Researcher: This site is crowded with arginines, with small hydrophobic patches between them. How can a nanobody accommodate so much positive charge and still pack closely? The target is an acetolactate synthase 3 regulatory subunit domain protein from Sphingomonadales.

Target: MNDKIRIDFAMAEGAVLRVLGLIERRGYRLCAIGMTEHEDGETASMELEIAARDAGRDLAVLDRQIRRLVGIRAVARFPMPMASAA

Starting nanobody: QVQLVESGGGLAKPGGSLRLSCVATGTSISGKLVGWYRQAPGKDRELVAEILDEDLINYADSVKGRFTISRDDAKNAVYLQMSDLKSEDTAVYYCNINDDYPTPYSYDGVDYWGQGTRVTVSS

Modeller: Every structure and outcome here is predicted, not measured. Numbering is sequential along each chain, not an antibody scheme. Mutated residues belong to the binder, and their contact partners to the target.

Researcher: In CDR3, Asp100 touches Leu22 and pairs with Arg25, which Asp108 grazes. Tyr101 contacts Gln65, Arg68 and Leu69; Tyr107 contacts Glu13, Gly14 and Leu17. After D100E, Y101T, Y107M and D108E, does binding go down?

Modeller: No, predicted binding goes up, making this the working design. Thr101 has no steady partner and Met107 touches only Glu13, but both glutamates form salt bridges with Arg25. Their longer reach may outweigh the lost aromatic packing.

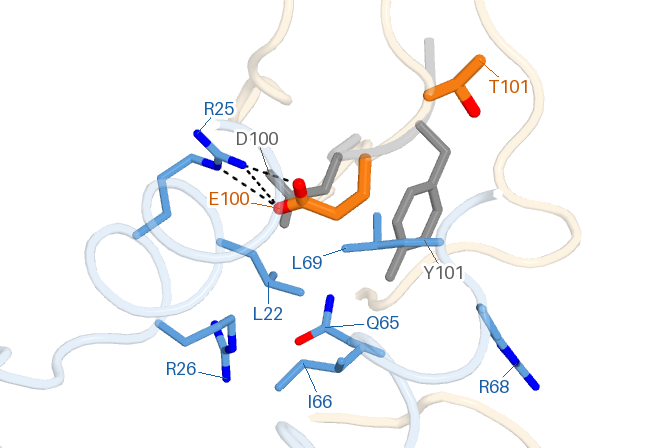
D100E and Y101T near target Leu22, Arg25, Gln65 and Arg68, with old side chains gray, new ones orange and target residues blue. Here and below, any dashes link polar atoms that lie close in one sampled model; some don't hold up in repeat predictions, and the text doesn't count them.

Researcher: Leu33 in CDR1 packs against Arg26, Val61 and Gln65, while Asp111 skims Arg25. Is the binder improved by L33I with D111N?

Modeller: It appears not; predicted binding worsens. Ile33 retains only Gln65, Asn111 still skims Arg25, and binder Asp53 loses its salt bridge to Arg68. Altered branching or lost charge could be responsible.

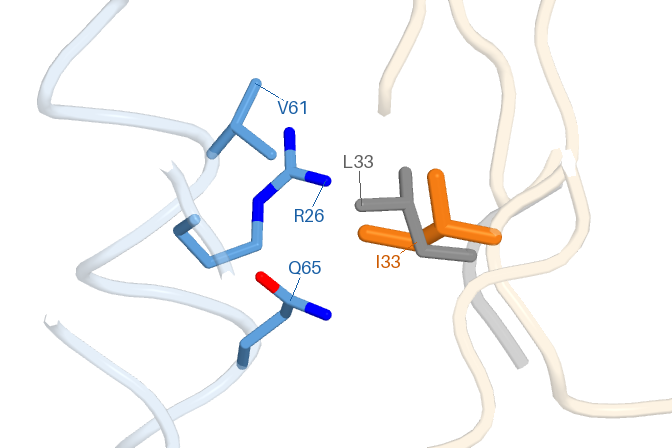
L33I beside target Arg26, Val61 and Gln65.

Researcher: Does L33N alone, at that same packing position, make a weaker binder?

Modeller: Yes, much weaker in the prediction, with no reliable binding mode. A polar amide probably cannot replace leucine against Val61.

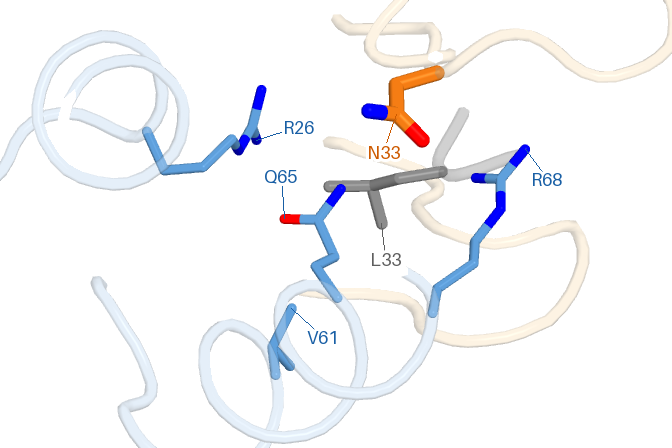
L33N with target Arg26, Val61, Gln65 and Arg68.

Researcher: In CDR2, Leu52 packs against Arg64 and Arg68, and Asp53 pairs with both. Does L52M with D53S reduce affinity?

Modeller: No, computed affinity stays about level, and the working design stands. Met52 adds Gln65, while Ser53 only brushes Arg64. Either the packing compensates or those salt bridges contribute little.

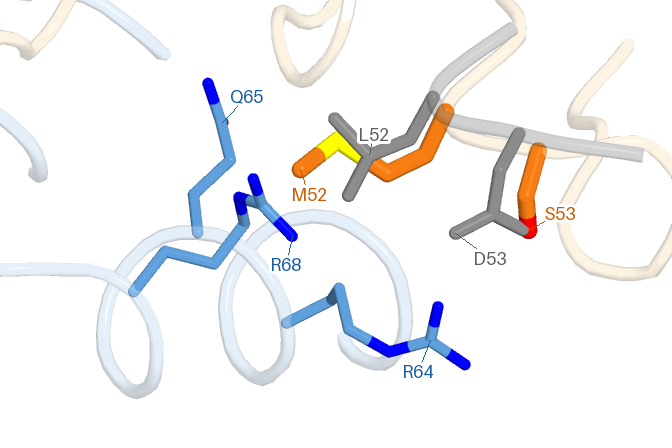
L52M and D53S beside target Arg64, Gln65 and Arg68.

Researcher: Tyr105 has no steady partner, and Met107 touches Glu13. Is the effect of Y105D with M107Y positive, negative or null?

Modeller: Positive in the prediction, so both carry forward. Tyr107 regains Gly14, Leu17 and its hydrogen bond to Glu13. That seems the likelier cause, although Asp105, without steady contacts here, may complement the target's charge.

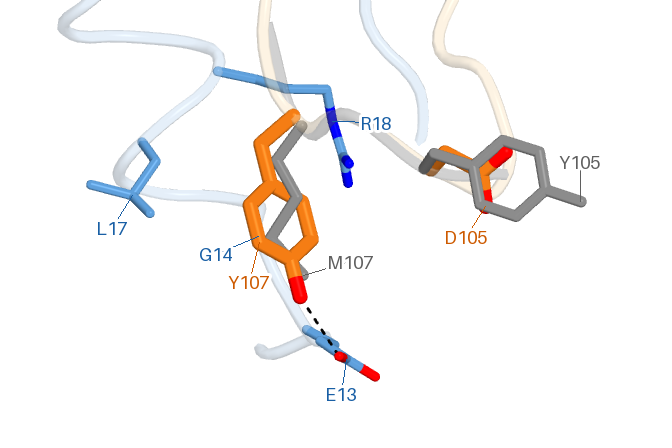
M107Y and Y105D with target Glu13, Gly14, Leu17 and Arg18.

Researcher: Leu52 lies against Arg64 and Arg68, and Leu56 against Ala60, Val61 and Arg64. Should L52W with L56A be avoided?

Modeller: No, it boosts predicted binding and becomes the working design. Trp52 adds Gln65, and Ala56 keeps leucine's partners. Binder Glu100 gains a salt bridge to Arg26, though Leu33 and Gly31 lose contacts. The indole plausibly suits the flat arginine groups, with alanine making room.

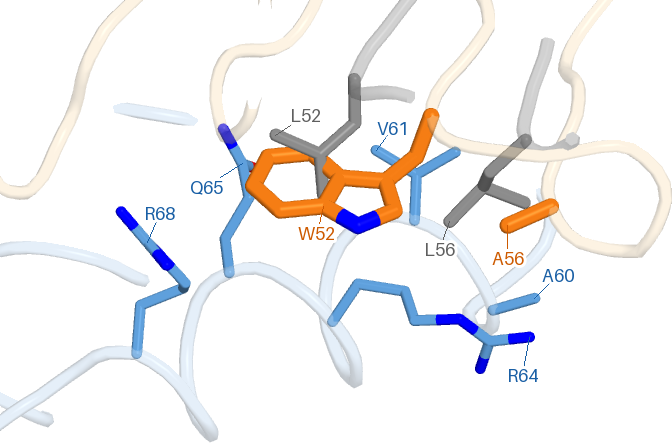
L52W and L56A against target Ala60, Val61, Arg64, Gln65 and Arg68.

Researcher: Now Asp53 pairs with Arg64, and Glu100 with Arg25 and Arg26. Thr101 touches Arg68 and Leu69, and Gly109 grazes Arg25. After D53E, E100K, T101Q and G109N, does binding go down?

Modeller: Yes, predicted binding falls sharply, leaving no dependable pose. Lysine facing two arginines is the obvious suspect, though it is not isolated.

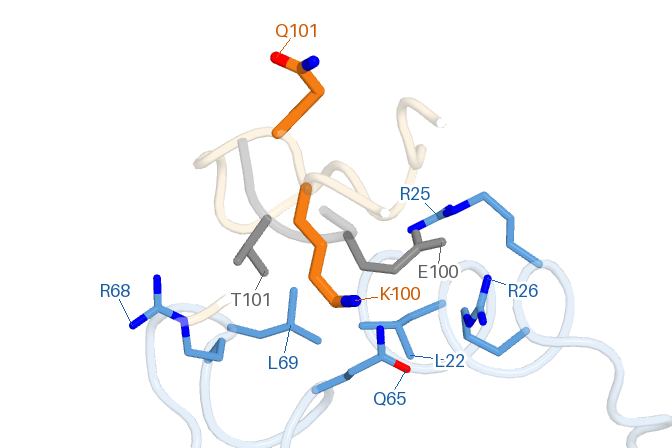
E100K and T101Q overlaid on the earlier pose, near target Arg25, Arg26, Arg68 and Leu69.

Researcher: Gly31 lightly contacts Arg68, and Glu100 sits among Leu22, Arg25 and Arg26. Is the binder improved by G31D with E100D?

Modeller: It appears not; predicted binding worsens greatly. Asp31 makes a backbone hydrogen bond to Arg68, but Asp100 trades both arginines for Gln65. Binder Thr101 and Pro104 also lose their contacts, suggesting CDR3 shifts.

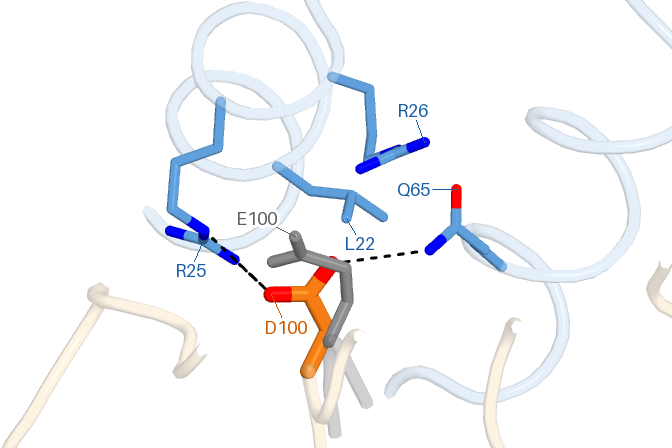
E100D near target Leu22, Arg25, Arg26 and Gln65.

Researcher: Ala56 touches Ala60, Val61 and Arg64, and Asp105 touches Arg18. Asn58 hydrogen-bonds to target Asp58's backbone, and Asn98 to Gln65. Do A56L, N58A, N98F and D105Y make a weaker binder?

Modeller: Yes, a far weaker predicted binder, without a trustworthy pose. Lost hydrogen bonds or added bulk could explain it.

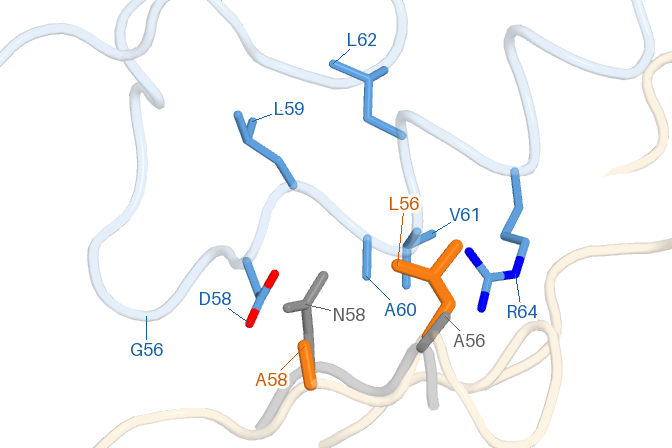
A56L and N58A overlaid on the earlier pose, near target Asp58, Ala60, Val61 and Arg64.

Researcher: Does E100D alone, at the position bridging Arg25 and Arg26, reduce affinity?

Modeller: Yes, it greatly reduces predicted affinity, and no convincing pose emerges. The charge is unchanged, so reach probably matters. The starting design accommodates aspartate, but this arrangement apparently needs the extra methylene.

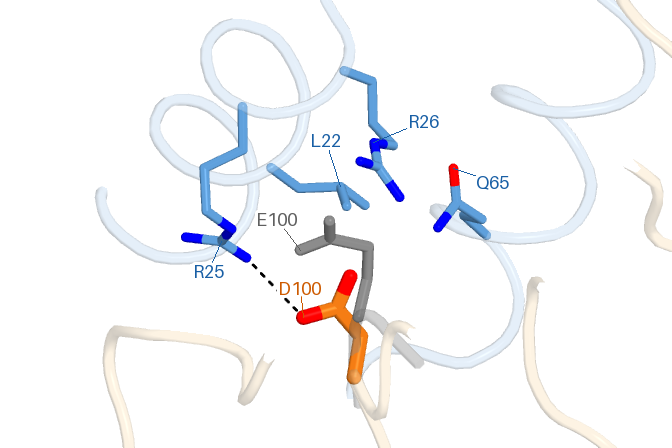
E100D with target Leu22, Arg25, Arg26 and Gln65.

Researcher: Gly31 and Gly109 graze Arg68 and Arg25 respectively. Pro104 shares a backbone hydrogen bond with Val70, and Asp105 touches Arg18. Is the effect of G31I, P104Y, D105Q and G109L positive, negative or null?

Modeller: Strongly negative, as modelled. Ile31 and Leu109 pack against those arginines, but Tyr104 only brushes Val70, Gln105 disengages, and binder Glu100 loses Arg26. The added packing may come at the expense of loop geometry.

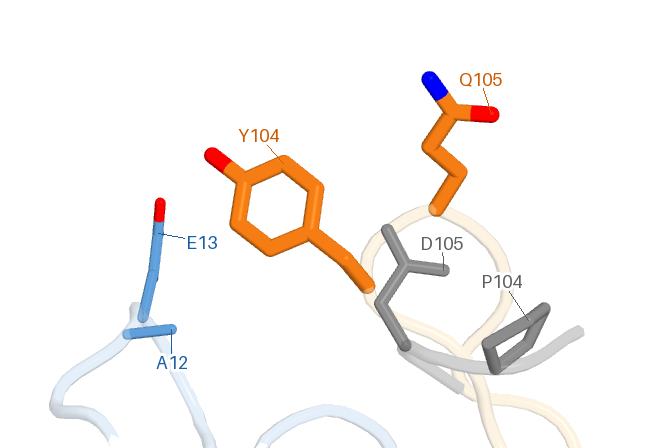
P104Y and D105Q near target Ala12 and Glu13, with the old binder overlaid on the new pose.

Researcher: Trp52 covers Arg64, Gln65 and Arg68, while Glu100 holds Arg25 and Arg26. Should W52L with E100D be avoided?

Modeller: Yes, predicted binding drops steeply. Leu52 keeps the same partners. Asp100 keeps Arg25 and meets Gln65 and Leu69, but misses Arg26. Restoring leucine does not appear to rescue the shorter acid.

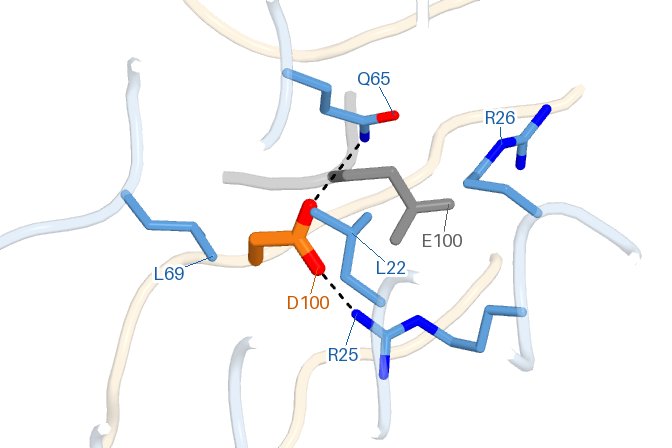
E100D among target Leu22, Arg25, Arg26, Gln65 and Leu69.

Researcher: Leu33 now touches just Val61. After L33F, does binding go down?

Modeller: Yes, far down in the prediction. Phe33 adds Arg26 and Gln65, yet binder Trp52 loses Arg64, and Ala56 loses Ala60 and Arg64. The ring probably displaces CDR2, so more contacts at one position need not mean a better fit.

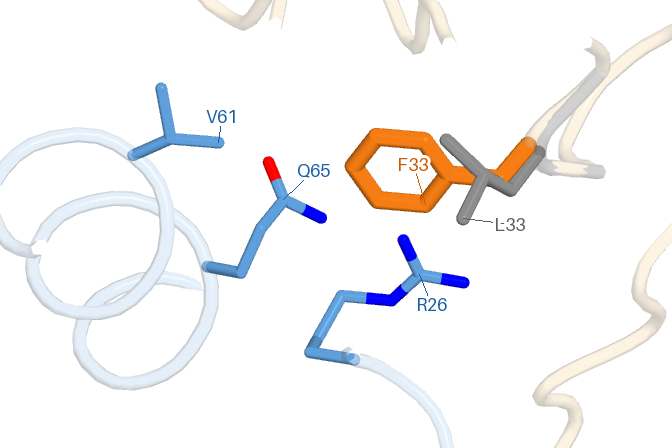
L33F near target Arg26, Val61 and Gln65, with the old binder overlaid on the new pose.

Researcher: Glu50 pairs with Arg26, and Asn98 hydrogen-bonds to Gln65. Is the binder improved by E50H with N98D?

Modeller: It appears not; computed binding is far worse, with no credible pose. An acid at 98 seemingly cannot replace the one at 50, or is itself disruptive.

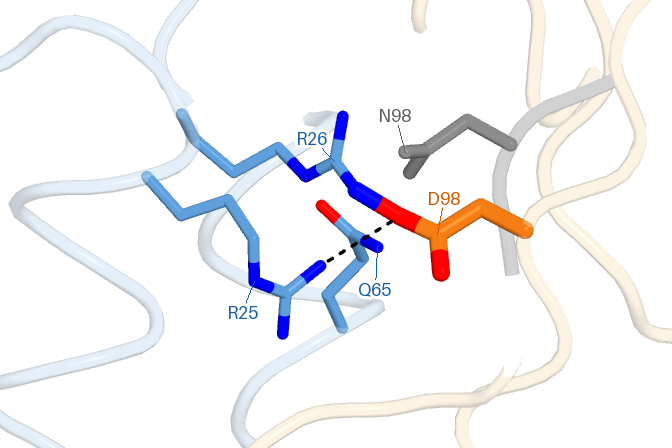
N98D near target Arg25, Arg26 and Gln65.

Researcher: Gly31 grazes Arg68, Pro104 bonds to Val70, and Asp105 touches Arg18. Tyr107 rests on Gly14, Leu17 and Arg18, its backbone bonding to Arg25. Do G31D, P104A, D105L and Y107F make a weaker binder?

Modeller: Yes, a weaker one is predicted. Phe107 preserves tyrosine's contacts and Asp31 packs against Arg68, but Ala104 and Leu105 disengage, and binder Glu100 loses Arg26. That points more toward 104 and 105 than the missing hydroxyl.

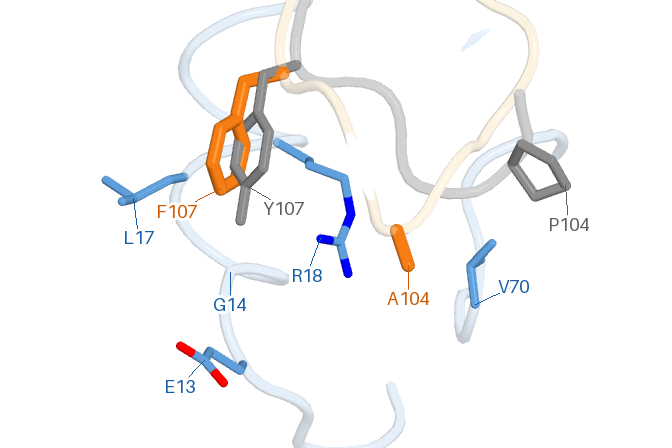
Y107F and P104A with target Gly14, Leu17, Arg18 and Val70.

Researcher: Does P104R with D105N, changing only those partners of Val70 and Arg18, reduce affinity?

Modeller: Yes, predicted affinity falls heavily. Neither new residue holds a steady contact, binder Glu100 loses its Arg26 salt bridge, and Thr101 leaves Arg68 and Leu69. Proline may brace the loop, and a more positive charge probably suits this surface poorly.

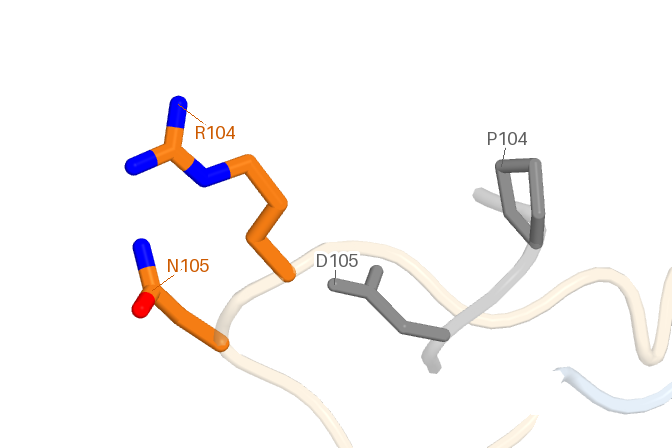
P104R and D105N, with the old binder overlaid on the new pose and no target residue close enough to draw.

Researcher: Glu100 pairs with Arg25 and Arg26, and Gly109 skims Arg25. Is the effect of E100Q with G109Q positive, negative or null?

Modeller: Negative, by a wide predicted margin. Gln109 engages Arg25, but Gln100 turns to Gln65, and binder Thr101 and Pro104 detach. Length without charge seems insufficient at 100, although Gln109 may share the blame.

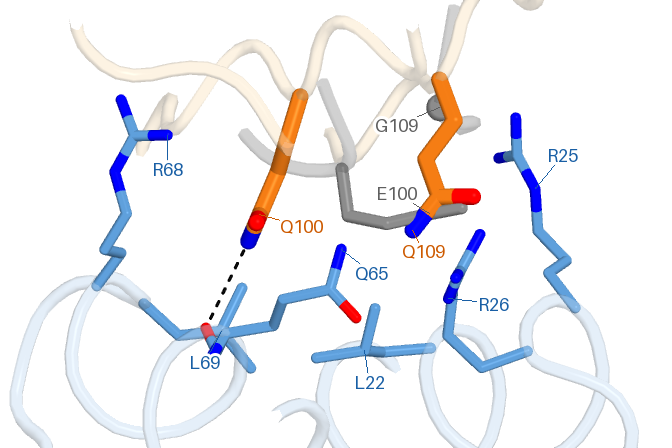
E100Q and G109Q near target Arg25, Arg26, Gln65 and Arg68.

Researcher: Binder Asn58 packs against target Asp58 and hydrogen-bonds to its backbone. Should N58S be avoided?

Modeller: No, it boosts predicted binding and is kept. Ser58 retains the hydrogen bond and packs against Arg57. Binder Leu47 also gains Arg57, and Leu33 regains Gln65. The smaller polar side chain may let the surfaces settle closer.

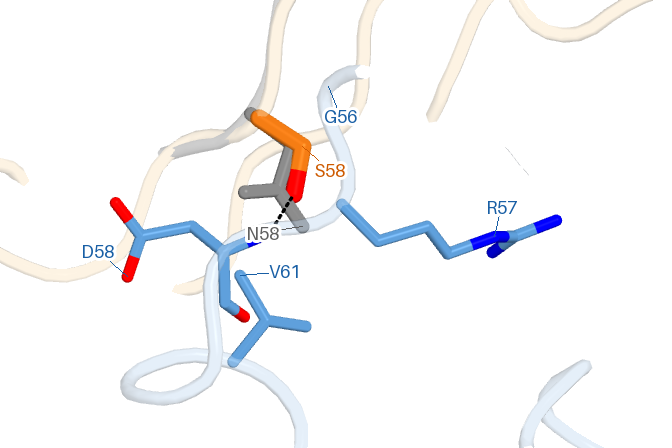
N58S beside target Gly56, Arg57, Asp58 and Val61.

Researcher: Which design is best overall?

Modeller: That last mutant, which carries L52W, L56A, N58S, D100E, Y101T, Y105D and D108E. It has a confidently modelled interface and far better predicted binding than the start.

Final nanobody: QVQLVESGGGLAKPGGSLRLSCVATGTSISGKLVGWYRQAPGKDRELVAEIWDEDAISYADSVKGRFTISRDDAKNAVYLQMSDLKSEDTAVYYCNINDETPTPDSYEGVDYWGQGTRVTVSS

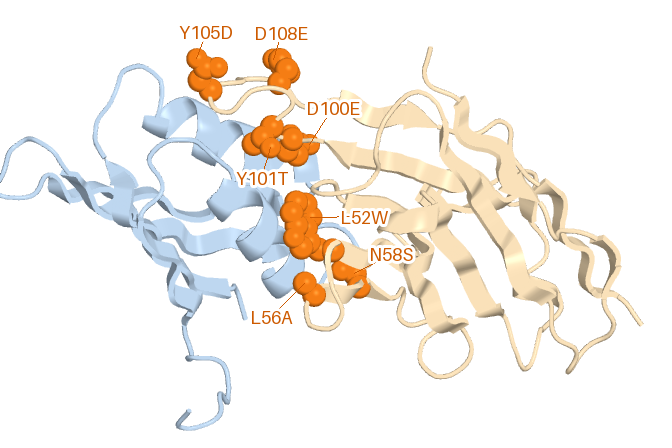
The final complex, with target pale blue, binder pale orange and side chains that differ from the start as orange spheres.

Researcher: What does this target want from a binder?

Modeller: The predictions favor precisely placed acids: Glu100 at target Arg25 and Arg26, and Glu50 at Arg26 and Arg57. Between the charges they favor fitted packing, with Leu33 against Val61, Trp52 along Arg64 and Arg68 together with a small Ala56, and an aromatic 107 over Gly14, Leu17 and Arg18. Small polar residues complete the interface, Ser58 bonding to target Asp58's backbone and Asn98 to Gln65.

They disfavor shortening Glu100, making position 33 polar or bulkier, and replacing Pro104 and Asp105 together. Removing or reversing the charge at 100 also looks costly, though that evidence, like most here, comes from combined mutations.